The target was an effector binding domain-containing protein from Lactobacillaceae.

Target sequence: MSFEIKTLHRKLISGLATVLPAATNPDELPAVSEVKDEYIKKLADSKEDYKVDSCENKFYGINFNTDKPNYLVGVRTETEIADLSSFEIPAGDYAEFTTDKKSRLELDQFIGGAYAEIMSSNDYNINGNFNIEIIDCLVENHDKEFKVLIPITNK

Starting sequence of the minibinder: MNIIAVALLHFLAFMESMDLPGEEAEKMYERFAKKMIEQYGDSMTEEDIEKLEKAREYFRRRKEKEKQ

Folding the sequences together gives this model.
Amino acid sequence: MSFEIKTLHRKLISGLATVLPAATNPDELPAVSEVKDEYIKKLADSKEDYKVDSCENKFYGINFNTDKPNYLVGVRTETEIADLSSFEIPAGDYAEFTTDKKSRLELDQFIGGAYAEIMSSNDYNINGNFNIEIIDCLVENHDKEFKVLIPITNK
Amino acid sequence: MNIIAVALLHFLAFMESMDLPGEEAEKMYERFAKKMIEQYGDSMTEEDIEKLEKAREYFRRRKEKEKQ
């Protein structure tokens, strides 16, 4: 097994959100990764503005679906913040995958591999239309690990 | 609930990383699509089905193009 089971409490993530470019084939995926990189950089450049509202020294990336795939990158906050988008991480069980891959495209490929692993599992089903990236603190992180958490339930 | 879109998006990225020959890529995609339908078909919307069909057509065309 290449993942750990984590039980999370509810968390509110506040940050910068965008609708991702449409992608229906592998050739279009680098453009998606570039938009994620753009928003991560936007947050990194502005995190000083939000530090008074931050509850944790971690960055979160949320891939979630409305009528289209969306990406939000932000920090945990106690309440919604004016002029920021928010996403509420539901309490529950998650499959946590960890990698030291560096490029945004490699990270998005890793997330796909995580879904492939869960779907080949006899024990778990995917339990939500989102996943959670944990991106280490951009300024002070000595170990550049990336984690993705995918919501699961027992089969 | 549209459970497919986030998983499909990332699975397509995963397939890009593998650089499979067209026939193998089509077979791998079909296994993914079959599992998604088996596990989540009751929750799939018409839009979910359309997205799966667009991706299937891409892999079919790629396989045929490689035979030329």
């Amino acid at each position: 097994m290449s993942f750990e089971i984590k039980t999370l409490h509810r968390k509110l993530i506040s940050g910068l959100a965008t609708v991702l470019p449409a992608a229906t084939n592998p050739d279009e995926l680098p453009a998606v990764s570039e938009v994620k990189d753009e928003y991560i950089k936007k947050l990194a450049d502005s995190k000083e503005d939000y530090k008074v509202d931050s509850c944790e020294n971690k960055f979160y990336g949320i891939n979630f679906n409305t009528d289209k795939p969306n990406y939000l990158v932000g920090v945990r906050t106690e309440t919604e913040i004016a002029d920021l988008s928010s996403f509420e991480i539901p309490a529950g069980d998650y499959a946590e995958f960890t990698t030291d891959k560096k490029s945004r495209l490699e990270l998005d490929q890793f997330i796909g591999g995580a879904y492939a692993e869960i779907m080949s599992s006899n024990d778990y089903n995917i339990n939500g239309n989102f996943n959670i990236e944990i991106i280490d603190c951009l300024v002070e992180n000595h170990d550049k690990e990336f984690k993705v958490l995918i919501p699961i339930t027992n089969k | 609930m549209n459970i497919i879109a986030v998983a499909l998006l990332h699975f397509l990225a995963f397939m890009e990383s593998m650089d499979l020959p067209g026939e193998e890529a089509e077979k791998m995609y079909e296994r993914f699509a079959k599992k998604m339908i088996e596990q989540y078909g009751d929750s799939m919307t018409e839009e979910d089905i359309e997205k799966l069909e667009k991706a299937r057509e891409y892999f079919r065309r790629r396989k045929e193009k490689e035979k030329q």

All structures and changes in binding described here were computed, not measured.

## Round 1: L9Q

Leu9, in the binder's first helix, packed against target Leu29 and Val32. With L9Q, predicted binding came out weaker than for the parent sequence. Gln9 kept only Val32, while binder Leu12 and Ala13 also lost contact with Leu29. A polar amide probably suited this hydrophobic patch poorly.

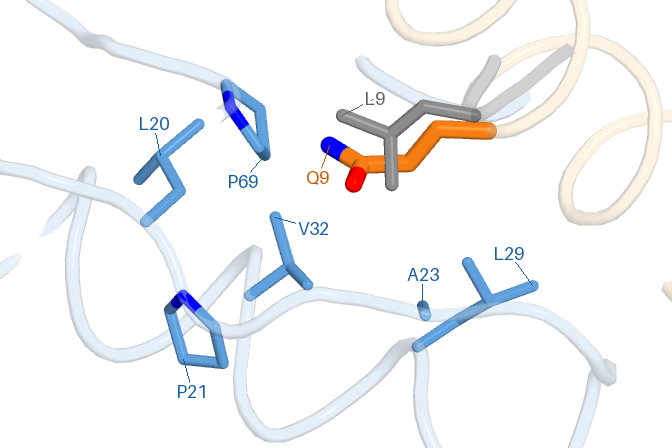
L9Q near target Leu29 and Val32, with the old side chain gray, the new one orange and target residues blue. In every panel, a dashed line is a polar contact in that particular model; the text counts only contacts that most of the models share.

## Round 2: K54T

Lys54, in the binder's third helix, rested against target Thr24. K54T was a non-event for predicted binding. Threonine reached the same residue, suggesting that lysine's length and charge were dispensable.

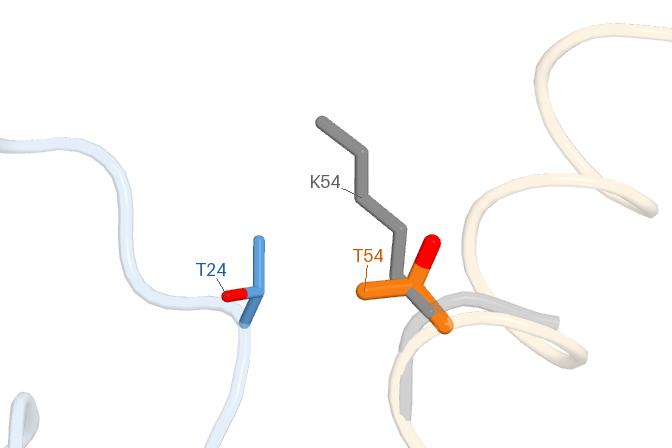
K54T beside target Thr24.

## Round 3: F59L

Binder Phe59, also in the third helix, lay against target Pro26. The F59L variant performed worse than the parent sequence in the model. Leu59 made no steady target contact, and some first-helix contacts shifted. Aromatic rings stack well on proline, and the smaller leucine apparently could not fill that role.

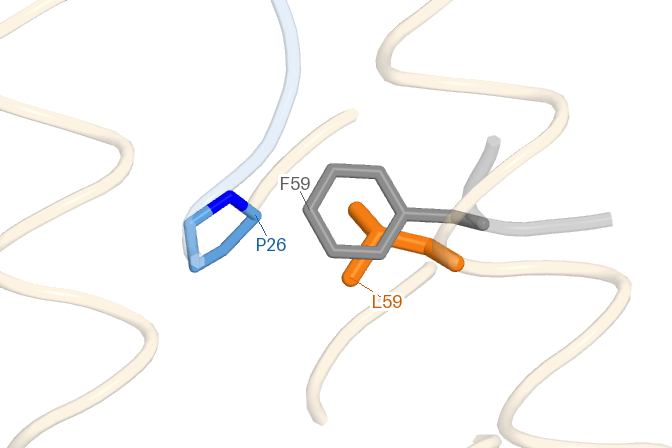
F59L beside target Pro26.

## Round 4: M36Y

Met36, in the binder's second helix, contacted target Met119. According to the prediction, the M36Y variant bound worse than the parent sequence. Tyr36 still touched Met119, and the binder's N-terminus even gained contacts, so the contacts did not explain the loss. A rigid ring may have fitted less comfortably than flexible methionine.

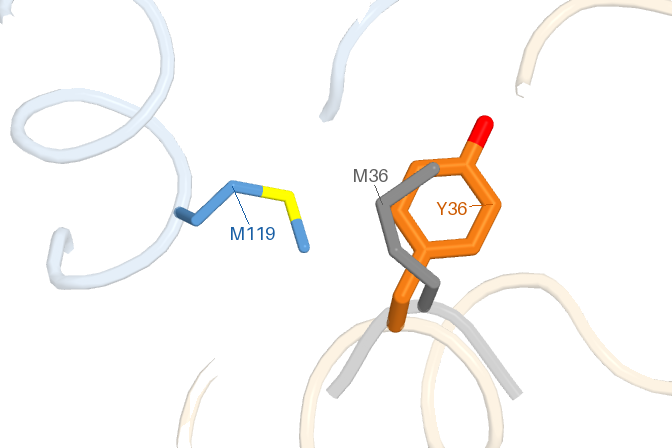
M36Y beside target Met119.

## Round 5: F14H

Phe14, in the binder's first helix, covered target Gly112, Gly113 and Ala116. There was reason to expect that F14H weakened binding. His14 kept the glycines but lost Ala116. Glycines leave a flat surface on a helix, which the smaller, more polar ring probably covered less well.

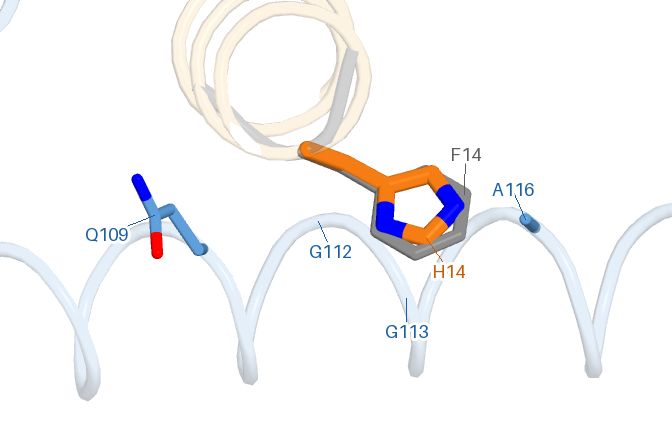
F14H with target Gly112, Gly113 and Ala116.

## Round 6: E16L

Binder Glu16, in the first helix, touched target Pro26 and hydrogen-bonded to target Gln109. With E16L, computed binding came out stronger than for the parent sequence. Leu16 gave up the hydrogen bond but packed against Pro26, Pro30 and Leu105, and binder Leu12 also reached Pro26. Covering this nonpolar cluster was evidently worth more than the polar contact. The variant became the parent sequence.

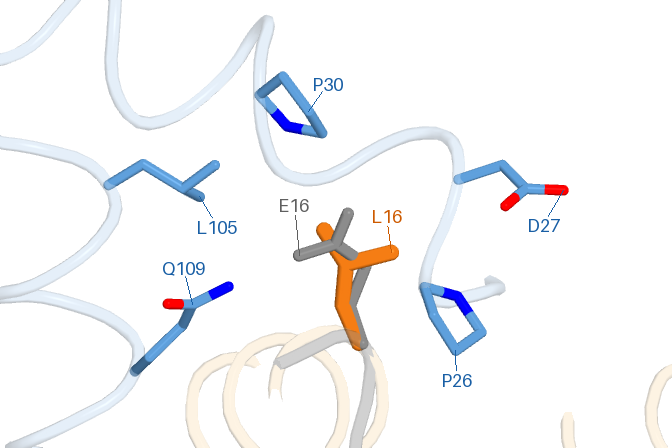
E16L among target Pro26, Pro30, Leu105 and Gln109.

## Round 7: N2K

Asn2, at the binder's N-terminus, by now only grazed target Asn65 and Asn129. N2K made no real difference to predicted binding. Lys2 formed a backbone hydrogen bond to Asn129, which may have been worth little at a flexible chain end.

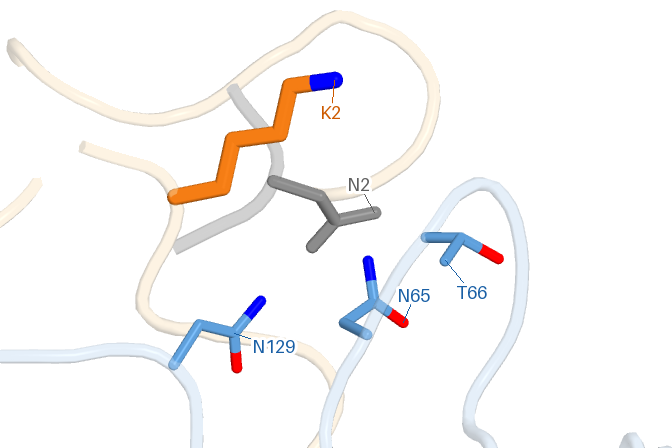
N2K near target Asn65 and Asn129.

## Round 8: Q39R

Gln39, in the binder's second helix, lay at the margins of target Met119, Asn125 and Lys155. The Q39R variant performed on par with the parent sequence in the model. Arg39 packed against Met119 and hydrogen-bonded to its backbone, but approached the positive Lys155, and binder Tyr40 stopped packing against target Ile126. Gains and costs may have cancelled.

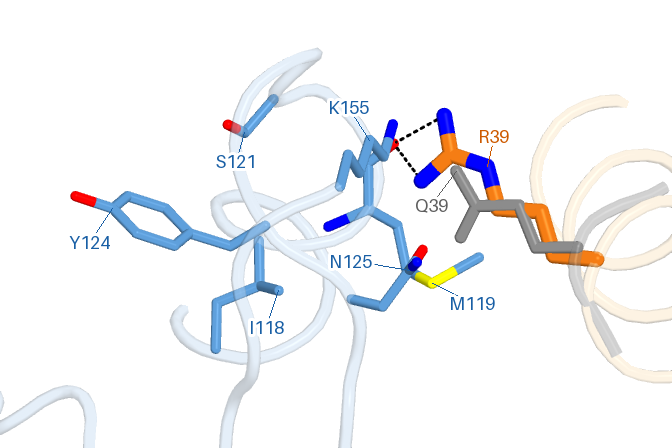
Q39R near target Met119, Asn125 and Lys155.

## Round 9: H10L

His10, midway along the binder's first helix, hydrogen-bonded to target Lys36 and packed against Asn63, Asp108, Ile111 and Tyr115. According to the prediction, the H10L variant bound far worse than the parent sequence. It could not be placed reliably on the target, so its contacts were unknown. Leucine presumably failed to satisfy the polar groups in this site.

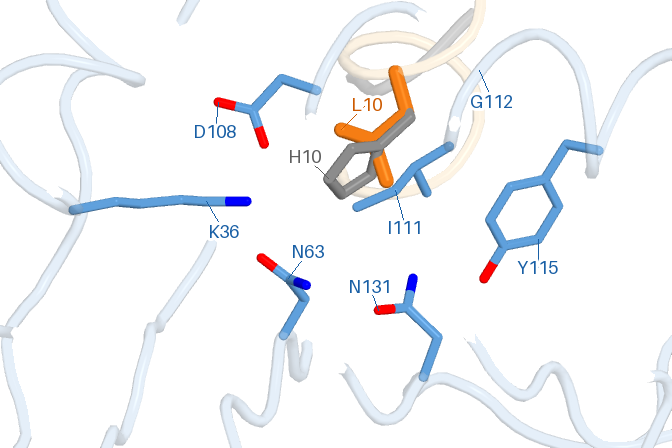
H10L among target Lys36, Asn63, Asp108, Ile111 and Tyr115.

## Round 10: M15Q

Binder Met15, in the first helix, only brushed target Pro26. There was reason to expect that M15Q made binding much weaker. Gln15 brushed Pro26 too, and the contacts offered no explanation. Methionine may have supported the binder's own hydrophobic core.

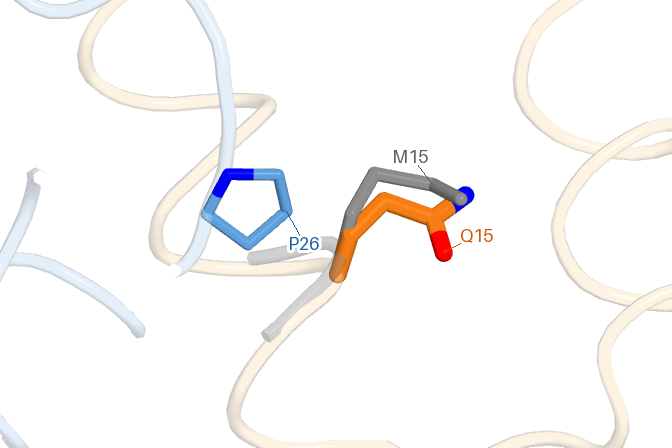
M15Q near target Pro26.

## Round 11: F14D

Binder Phe14, lying across target Gly112, Gly113 and Ala116, was this time replaced by aspartate. With F14D, predicted binding came out weaker than for the parent sequence. Asp14 retained only Gly112. Like histidine, it covered less of the patch, pointing to a need for a broad nonpolar side chain.

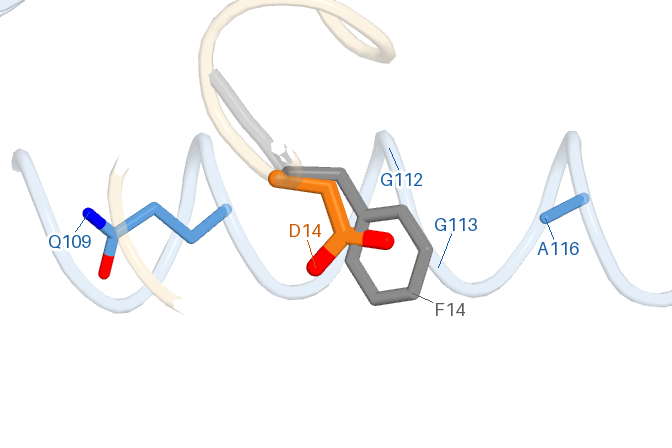
F14D with target Gly112, Gly113 and Ala116.

## Round 12: E47T

Glu47, in the binder's third helix, made only glancing contact with target Asp67. E47T was essentially neutral for predicted binding. Thr47 had no consistent target partner, and the position was probably too peripheral for the loss of charge to matter.

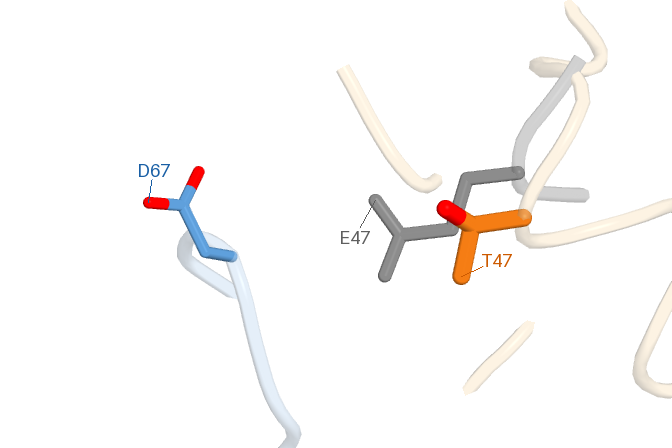
E47T near target Asp67.

## Round 13: L12V

Leu12, in the binder's first helix, packed against target Thr24, Asn25, Pro26 and Leu29. The L12V variant performed far worse than the parent sequence in the model. Val12 lost Thr24 and Asn25, and neighbouring binder residues His10 and Ala13 also shed contacts. Valine was probably too short to reach the target loop, and its branching suits a helix less well.

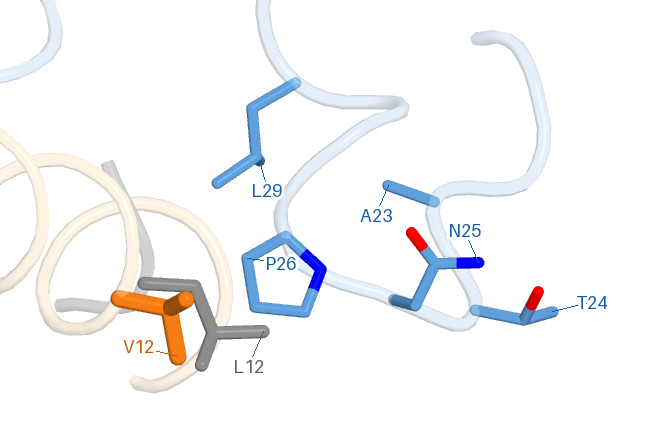
L12V with target Thr24, Asn25, Pro26 and Leu29.

## Round 14: S17D

Binder Ser17, in the first helix, touched target Gln109. According to the prediction, the S17D variant bound about as well as the parent sequence. Asp17 kept that contact, suggesting that a small polar residue, charged or not, was tolerated.

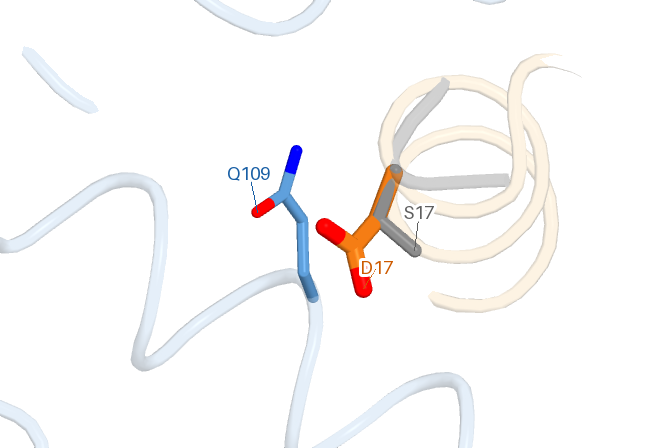
S17D beside target Gln109.

## Round 15: I3P

Ile3, at the start of the binder's first helix, rested on target Gly128. There was reason to expect that I3P made binding much stronger. Pro3 packed against target Ile126 instead, while binder Val6 gained target Asn65 and His10 lost target Tyr115. Proline fits well in a helix's first turn, and may have stiffened this end while providing a hydrophobic contact. The variant became the parent sequence.

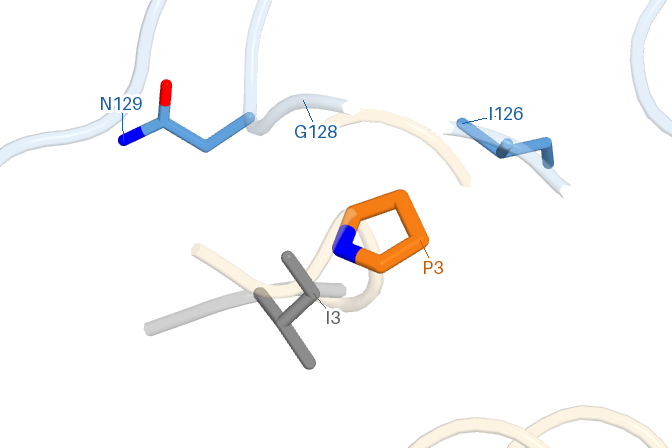
I3P near target Ile126, Gly128 and Asn129.

## Round 16: K51I

Lys51, in the binder's third helix, skimmed target Asp67 and Pro69. With K51I, computed binding came out about equal to that of the parent sequence. Ile51 packed against target Thr24 and the first helix gained contacts, but binder Tyr58 stopped packing against target Asp27. The rearrangement apparently brought no net benefit.

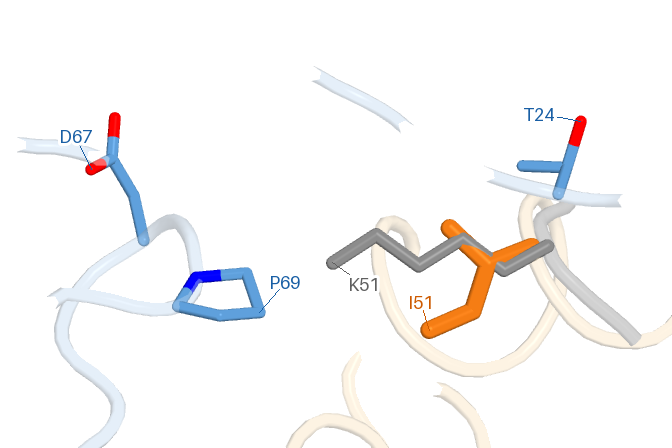
K51I near target Thr24, Asp67 and Pro69.

## Round 17: H10S

Binder His10 still hydrogen-bonded to target Lys36 and contacted Asn63, Asp108 and Ile111. H10S was a large loss for predicted binding. As with leucine, no reliable binding pose emerged. Neither hydrophobic bulk nor a small hydroxyl sufficed, so the site probably needed histidine's combination of size, shape and hydrogen bonding.

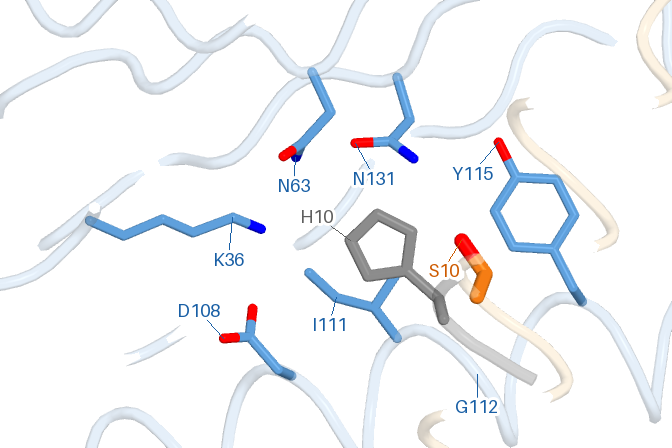
H10S among target Lys36, Asn63, Asp108 and Ile111.

## Round 18: F32V

Phe32, in the binder's second helix, packed against target Met119. The F32V variant performed far worse than the parent sequence in the model. Val32 came only marginally within reach of target Ala116, Met119 and Ser120. Removing the ring likely left a gap beside the methionine, and perhaps within the binder too.

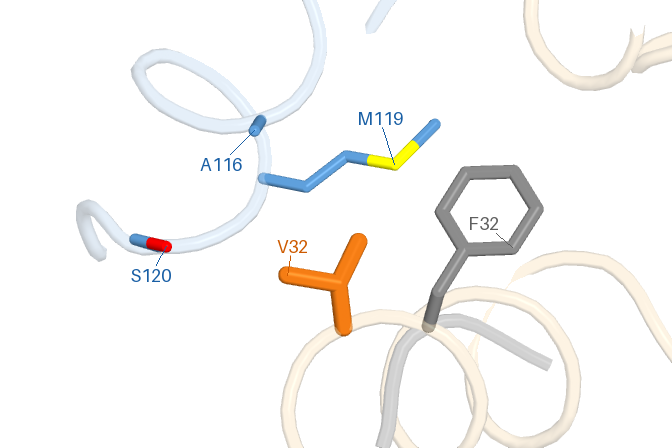
F32V near target Ala116, Met119 and Ser120.

## Round 19: F11Q

Phe11, in the binder's first helix, contacted target Ala116. According to the prediction, the F11Q variant bound far worse than the parent sequence. The binder adopted a different pose, with Gln11 against target Tyr115. The nonpolar ring had probably helped hold the helix in position.

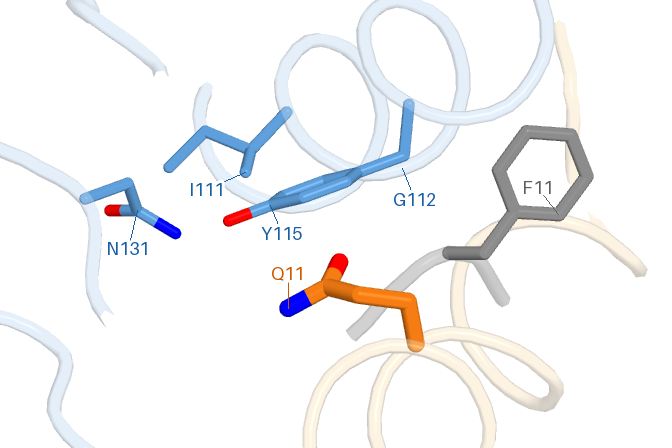
F11Q near target Gly112 and Tyr115, with the old binder laid onto the new pose.

## The final design

The best design carried only E16L and I3P. It had a confidently modelled interface and was predicted to bind far better than the starting design.

Final sequence: MNPIAVALLHFLAFMLSMDLPGEEAEKMYERFAKKMIEQYGDSMTEEDIEKLEKAREYFRRRKEKEKQ

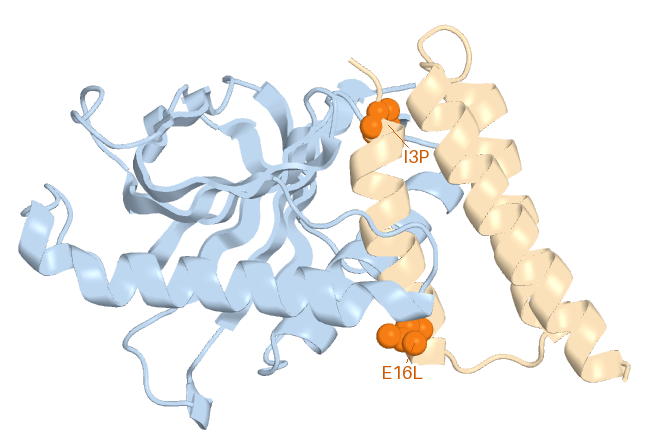
The final complex, with the target pale blue, the binder pale orange and the changed side chains as orange spheres.

## What the target wants

The predictions favored an interface carried mainly by the binder's first helix, with histidine at position 10 hydrogen-bonding to target Lys36 amid largely hydrophobic neighbours. They favored leucine at binder positions 9, 12 and 16, covering the target surface from Thr24 to Val32 and reaching Leu105. Phenylalanines at 11 and 14 suited the flat stretch from target Gly112 to Ala116, and proline at 3 suited the start of the helix beside target Ile126.

On the other helices, binder Phe32 and Met36 were preferred against target Met119, and binder Phe59 against target Pro26. Binder Met15 also mattered despite scant target contact, whereas positions 2, 17, 39, 47, 51 and 54 each tolerated the substitution tried.

The predictions argued against replacing the binder's His10, shrinking its hydrophobic anchors or making them polar, and placing tyrosine at position 36. Extra hydrogen bonds at the rim brought no clear predicted gain, while both improvements placed a nonpolar side chain against a nonpolar part of the target.